# Side-chain preferences of a nanobody designed against a DUF1830 protein

The target is a DUF1830 domain-containing protein from the cyanobacterial family Leptolyngbyaceae. The site addressed here spans several β-strands and their neighbouring loops, and it mixes exposed hydrophobic side chains with charged residues and accessible backbone.

Target sequence: MNSLSTSVRSALTFGLCCYVNSTPQVQIARIANIENWYFERVVFPGQRLLFEAPDNAHLEIHTGAIASAVLTDTIACSSLKVKSSEG

Starting nanobody (VHH, 125 residues): EVQLVESGGGLVQPGGSLTLSCAASGFTISGNLMAWYRQAPGKKRELVAGIVYGGHIYYMDSVKGRFTISRDNAKNSVYLQMNSLRAEDTAVYYCATLYSGDYYYRYGTGLFFLWGQGTLVTVSS

This is the structural model for those sequences.
């Protein structure tokens, strides 16, 4: 059976995450380590990216150079979780 | 063949306006990052404005409120409306995209910057 989908909530626990592109270059933020689930967004300089991701996801940061985008960082999404503010 | 062609550059006085155009061929702009960069003599090429699928728009700080990026999917074109031009806006302006051809990035297809040839904007009294 074909069961392809872009999001599956069965065994995955999702958290709200925030990533900020602090560079003057265009970035591609990408999650590719979760089976049958993926995420990809362009992040402009200074842009705050708010997204939900599985707890075990790793956010790859590919930064634009003149000729191509290259991987410059890999960040555990658990380290990007948004804290609730009191009140 | 995949190509970007800029037009609309020229000589204009400070305070004037110009509209730059970028016509894309060989791919559809609606699914891609489209951006304008500029390069002044002796300076690094810098991102001026960008637009992505879903409508998110970026402007560098020095052009906010003066420049407007837009796209026309029917004409497969991107525009940069430049108002209140200043001498420091003098540069070659380049249209650019991140292009992966027919394959999705995550399975090993590289993302490449595709550049136009550039169009010269000169702001001078």

All structures and outcomes described here are computed from predictions of the interface, not measured. Numbering is sequential along each chain and follows no antibody scheme.

In the starting model, the nanobody's Leu33 in CDR1 and Val52, His56 and Tyr58 in CDR2 gather around target Phe44. CDR3 lies across target Ile28, Arg30 and Glu40 and makes backbone hydrogen bonds with target Ala67 and Ala69. Each step applies one or more substitutions, chosen by a script, to the best design so far. Substituted residues always belong to the nanobody.

## 1. Val52→Trp

Val52 in CDR2 rests against target Val42 and Phe44. With tryptophan in its place, the modelled interaction gets weaker, and valine stays. The variant cannot be placed reliably on the target, so its contacts are unknown, but the indole may be too large for the space.

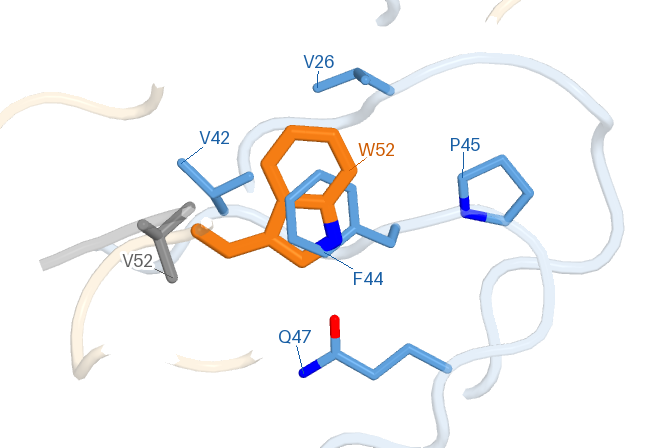
Val52→Trp laid onto the earlier pose, with the old side chain in gray, the new one in orange, and target residues including Val42 and Phe44 in blue. Throughout, dashed lines are the polar contacts of just the one model drawn; the description keeps to bonds found in a majority of the models.

## 2. Tyr58→Val

Tyr58, also in CDR2, lies against target Phe44 and Pro45. Valine weakens the modelled interaction and is not kept. No dependable pose emerges, although a short, branched side chain plausibly cannot cover this loop as an aromatic ring does.

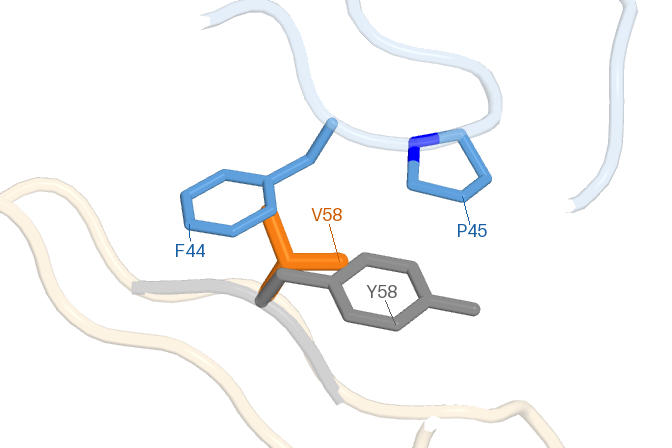
Tyr58→Val laid onto the earlier pose, beside target Phe44 and Pro45.

## 3. Leu111→Tyr

Leu111 in CDR3 touches target Ile28 and Ala69, and its backbone hydrogen-bonds to that of Ala69. The modelled interaction becomes much stronger with tyrosine, and this variant is now the best design so far.

Tyr111 keeps the backbone bond, packs against target Ile28, Arg30, Glu40 and His62, and adds a hydrogen bond to Glu40. The likely advantage is that a broad, flat ring spans side chains on the target's strands that leucine does not reach.

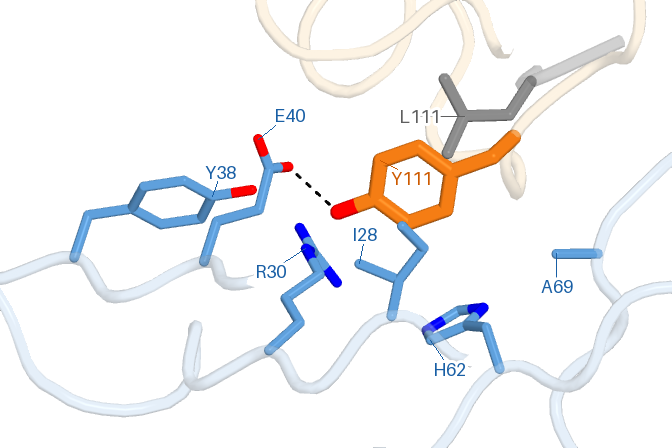
Leu111→Tyr with target Ile28, Arg30, Glu40, His62 and Ala69.

## 4. Tyr53→Ser + Tyr103→Gly + Tyr107→Arg + Phe113→Asp

Tyr53 in CDR2 and Tyr103 and Tyr107 in CDR3 have no persistent target contacts. Phe113 in CDR3 sits against target Gly64, Ala65, Ala67 and Ser68. Together the substitutions leave the modelled interaction much weaker, and all are discarded. The pose is uncertain. Putting a charge in place of the packed Phe113 ring is a plausible cause, but this step cannot separate the four effects.

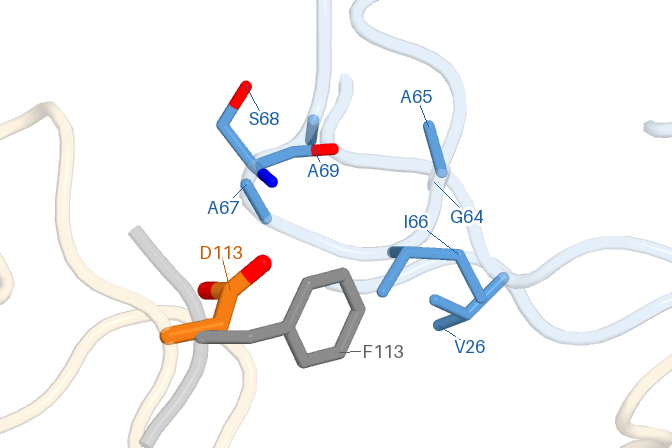
Phe113→Asp laid onto the earlier pose, near target Val26 and Gly64 to Ala69.

## 5. Tyr104→Pro

Tyr104 in CDR3 makes no lasting contact with the target. The modelled interaction is essentially unchanged by proline, so tyrosine remains. Pro104 is no more engaged, which suggests that this position contributes little directly and tolerates a constrained backbone.

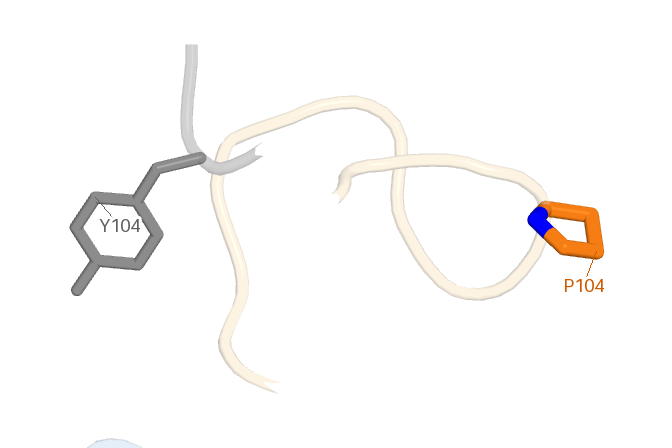
Tyr104→Pro, with the old nanobody laid onto the new pose and no target residue close enough to draw.

## 6. Leu33→Gly + His56→Thr + Gly110→Phe + Tyr111→Ile

Leu33 touches target Val26, Val42 and Phe44, and His56 touches target Phe44 and Gln47. In CDR3, Gly110 has no regular partner, while Tyr111 covers the strand surface around target Ile28. The result is a much weaker modelled interaction, and the set is dropped. No trustworthy pose is available. Lost packing at positions 33 and 111 could explain the decline, though no single substitution can be blamed.

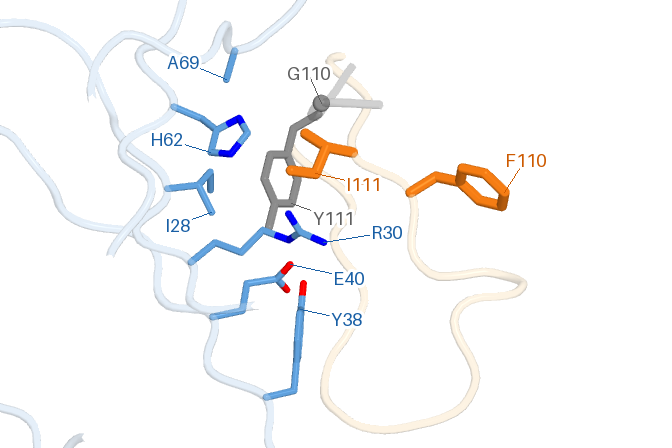
Tyr111→Ile + Gly110→Phe laid onto the earlier pose, near target Ile28, Arg30, Glu40 and His62.

## 7. Leu33→Phe + Gly55→Asp + His56→Asp + Tyr107→Arg

Leu33 lies on target Val26, Val42 and Phe44, and His56 on target Phe44 and Gln47. Neither Gly55 in CDR2 nor Tyr107 consistently reaches the target. The modelled interaction gets stronger, and all four substitutions are carried forward alongside Tyr111.

Phe33 meets the same hydrophobic residues as leucine, whereas Asp56 trades the histidine's contacts for a salt bridge with target Arg41. Asp55 and Arg107 find no stable partners. The nanobody's unchanged Tyr53 now leans on target Arg41 and hydrogen-bonds to the backbone of target Val42. These new CDR2 contacts may underlie the gain, but it can be credited only to the set.

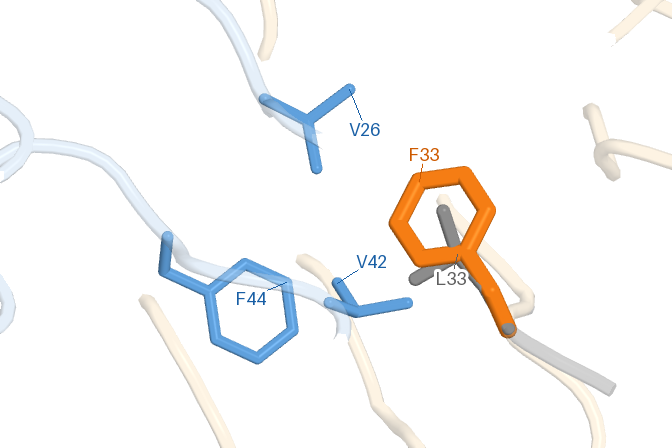
Leu33→Phe with target Val26, Val42 and Phe44.

## 8. Arg106→Tyr

Arg106 in CDR3 contacts target Arg30 and Tyr38 in the starting model, but has no consistent partner in the best design so far. Tyrosine leaves the modelled interaction about where it was and is not adopted. It makes no regular contact either, which probably accounts for the lack of effect.

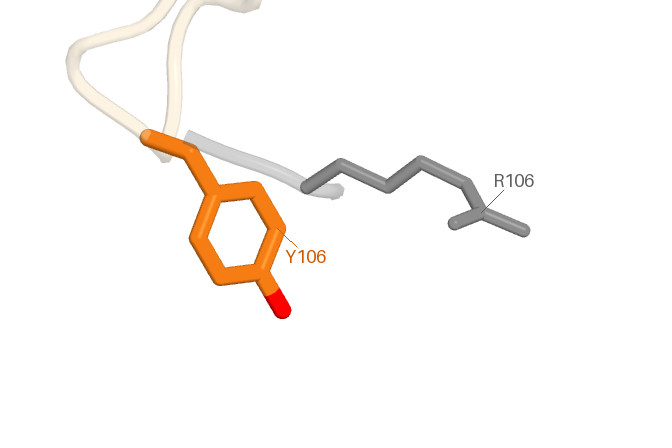
Arg106→Tyr, with the old nanobody laid onto the new pose and no target residue within drawing range.

## 9. Phe113→Leu

Phe113 nestles against target Gly64, Ala65, Ala67 and Ser68, with a backbone-to-backbone hydrogen bond to Ala67. With leucine the modelled interaction weakens sharply, so phenylalanine is retained.

Leu113 preserves the hydrogen bond but loses the packing. Hydrophobic character alone therefore seems insufficient. These small target residues leave their backbone exposed, and a planar ring probably fits that surface better than a branched chain.

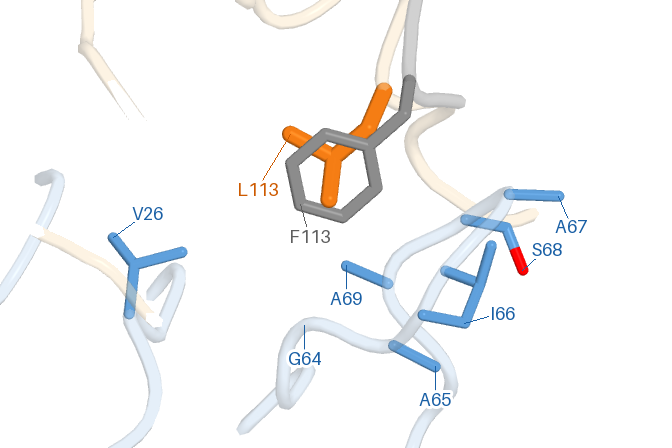
Phe113→Leu with target Val26 and Gly64 to Ala69.

## 10. Phe33→His + Tyr103→Asn + Tyr111→Arg + Phe112→Asn

Phe33 covers target Val26, Val42 and Phe44, and Tyr111 covers target Ile28, Arg30, Glu40 and His62. Tyr103 grazes target Ser68 and Ala69, while Phe112, also in CDR3, rests on Ser68. The modelled interaction is far weaker, and nothing is kept. Without a reliable pose the cause is uncertain, but making several aromatic positions more polar at once probably costs packing across the site.

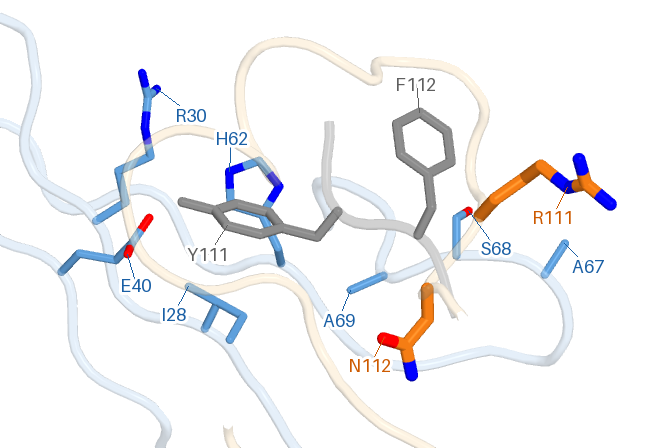
Tyr111→Arg + Phe112→Asn laid onto the earlier pose, near target Ile28, Arg30, Glu40, His62 and Ser68.

## 11. Tyr103→Asp

Tyr103 only brushes target Ser68 and Ala69. Aspartate makes no appreciable difference to the modelled interaction, and tyrosine stays. Asp103 has no persistent contact, so the tyrosine's glancing touch appears dispensable.

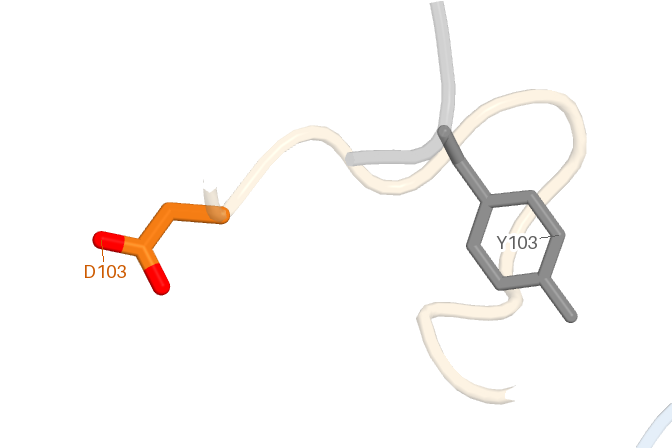
Tyr103→Asp, with the old nanobody laid onto the new pose and no target residue near enough to show.

## 12. Tyr53→Ser + Thr109→Ser + Phe112→Tyr + Phe113→Leu

Tyr53 engages target Arg41 and Val42, and Thr109 in CDR3 hydrogen-bonds to target Arg30. Phe112 touches target Ser68, and Phe113 lies along the target segment from Gly64 to Ser68. A large weakening of the modelled interaction follows, and the best design so far stands.

Ser53 loses the tyrosine's contacts, Ser109 scarcely reaches Arg30, and Tyr112 still rests on Ser68. Leu113 keeps only its backbone bond. Since that substitution causes a large loss alone in step 9, it may be enough to explain this one.

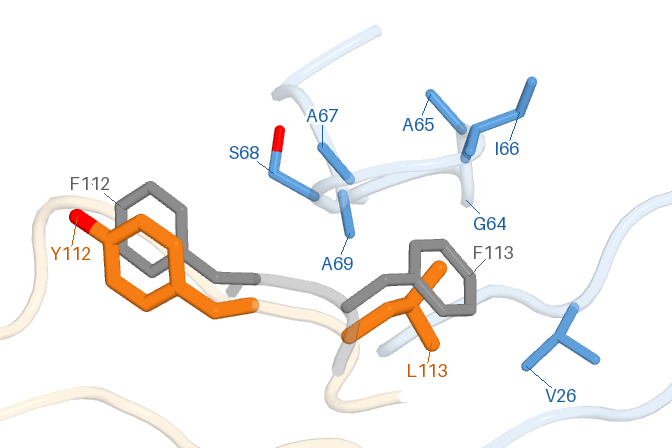
Phe113→Leu + Phe112→Tyr with target Val26 and Gly64 to Ala69.

## 13. Asp56→Tyr

Asp56 in CDR2 forms the salt bridge with target Arg41. Replacing it with tyrosine makes the modelled interaction much weaker, and aspartate is kept.

Tyr56 lies against target Phe44 and Gln47, as the original histidine does. The salt bridge disappears, as does the packing of nanobody Tyr53 on Arg41. The carboxylate may thus both pair with the arginine and hold it where Tyr53 can reach it.

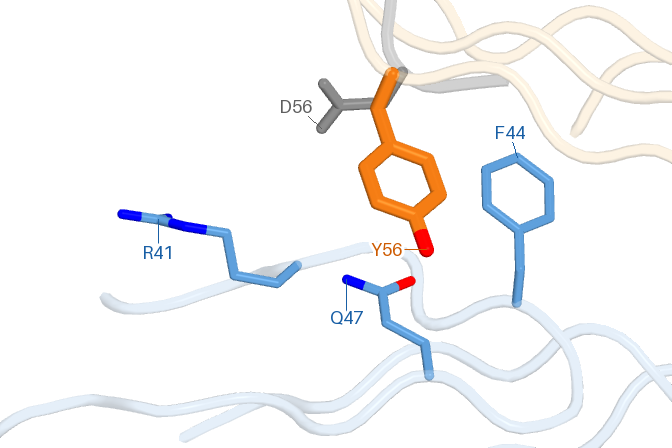
Asp56→Tyr with target Arg41, Phe44 and Gln47.

## 14. Tyr111→Phe

Tyr111 spans target Ile28, Arg30, Glu40 and His62 and hydrogen-bonds to Glu40. When its hydroxyl is removed, the modelled interaction holds roughly level, so tyrosine remains in place.

Phe111 retains the packing and the backbone bond to target Ala69. The bond to Glu40 is lost, along with that between nanobody Thr109 and target Arg30. Neither seems essential, which points to the ring as the main source of the gain in step 3.

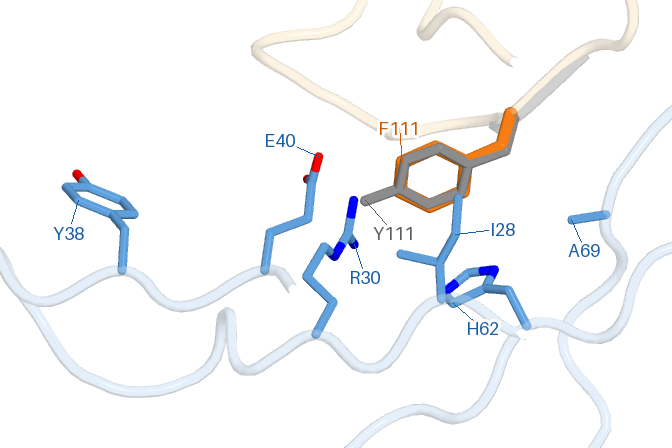
Tyr111→Phe with target Ile28, Arg30, Glu40, His62 and Ala69.

## 15. Val52→Leu

Val52 still sits against target Val42 and Phe44. The modelled interaction is weaker with leucine, which is set aside. Leu52 touches the same residues, but its neighbour Tyr53 loses its hold on target Arg41 and the Val42 backbone. Extra bulk may displace CDR2, an interpretation that also fits tryptophan in step 1.

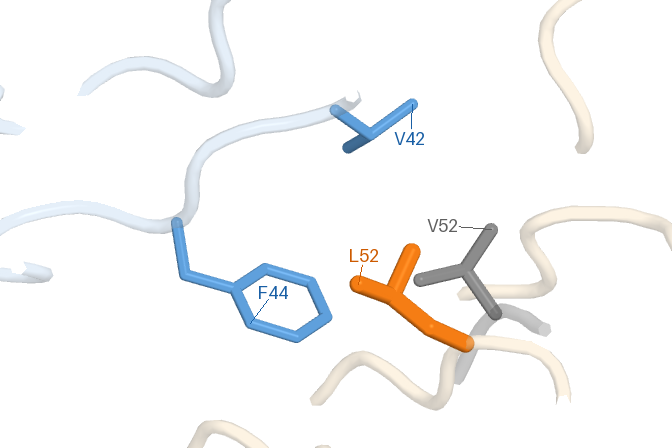
Val52→Leu with target Val42 and Phe44.

## 16. Gly50→Trp + Ile51→Leu + Tyr111→Gln + Phe113→Arg

Gly50 and Ile51 in CDR2 make marginal contact with target Phe44. Tyr111 covers the strands around target Ile28, and Phe113 the target segment from Gly64 to Ser68. This combination greatly weakens the modelled interaction and is rejected. Its placement on the target is unresolved. Losing both CDR3 rings is a likely cause, although crowding by Trp50 could also contribute.

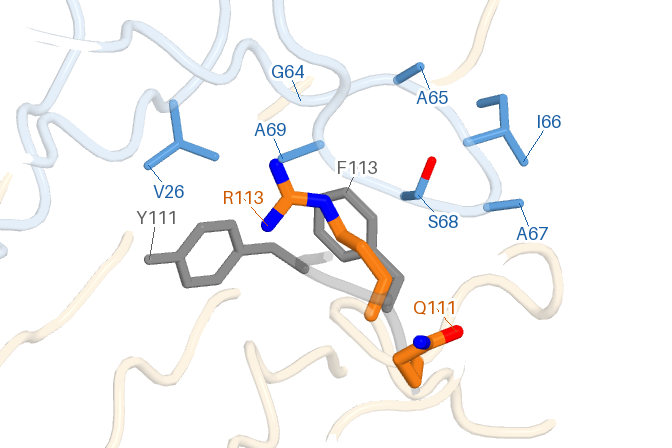
Phe113→Arg + Tyr111→Gln laid onto the earlier pose, near target Val26 and Gly64 to Ala69.

## The final design and the target's preferences

The best design overall comes from step 7 and carries Leu33→Phe + Gly55→Asp + His56→Asp + Tyr107→Arg + Leu111→Tyr. Its modelled interaction is much stronger than that of the starting nanobody, and its interface is predicted with confidence.

Final sequence: EVQLVESGGGLVQPGGSLTLSCAASGFTISGNFMAWYRQAPGKKRELVAGIVYGDDIYYMDSVKGRFTISRDNAKNSVYLQMNSLRAEDTAVYYCATLYSGDYYYRRGTGYFFLWGQGTLVTVSS

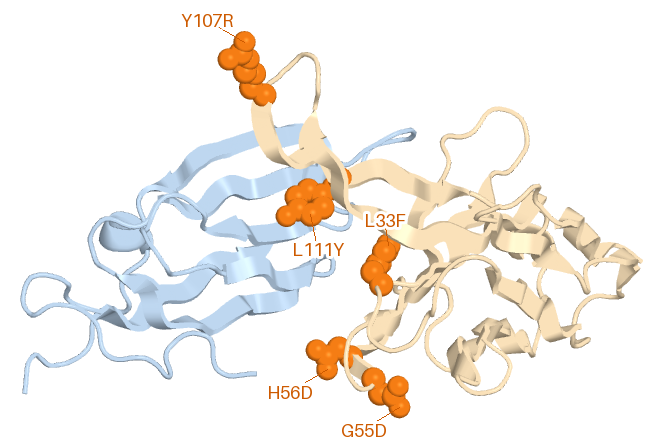
The whole final complex, with the target in pale blue, the nanobody in pale orange, and side chains that differ from the start as orange spheres.

In CDR3, the predictions favor aromatic rings at positions 111 and 113. Tyrosine and phenylalanine serve about equally at 111, over target Ile28, Arg30, Glu40 and His62, while phenylalanine at 113 suits the target segment from Gly64 to Ser68. Both positions also pair with the target's backbone.

Around target Val42 and Phe44, the favored arrangement is a compact valine at 52, an aromatic residue at 58 and a hydrophobic residue at 33, where phenylalanine is never compared with leucine in isolation. Target Arg41 is best met by aspartate at 56, with nanobody Tyr53 alongside. Positions 103, 104 and 106 tolerate the single substitutions tried, without gaining from them.

The predictions argue against enlarging residue 52, shortening residue 58, exchanging the acid at 56 for a neutral ring, and giving up the rings at 111 and 113. The evidence is most direct at 113, where even leucine is a poor replacement.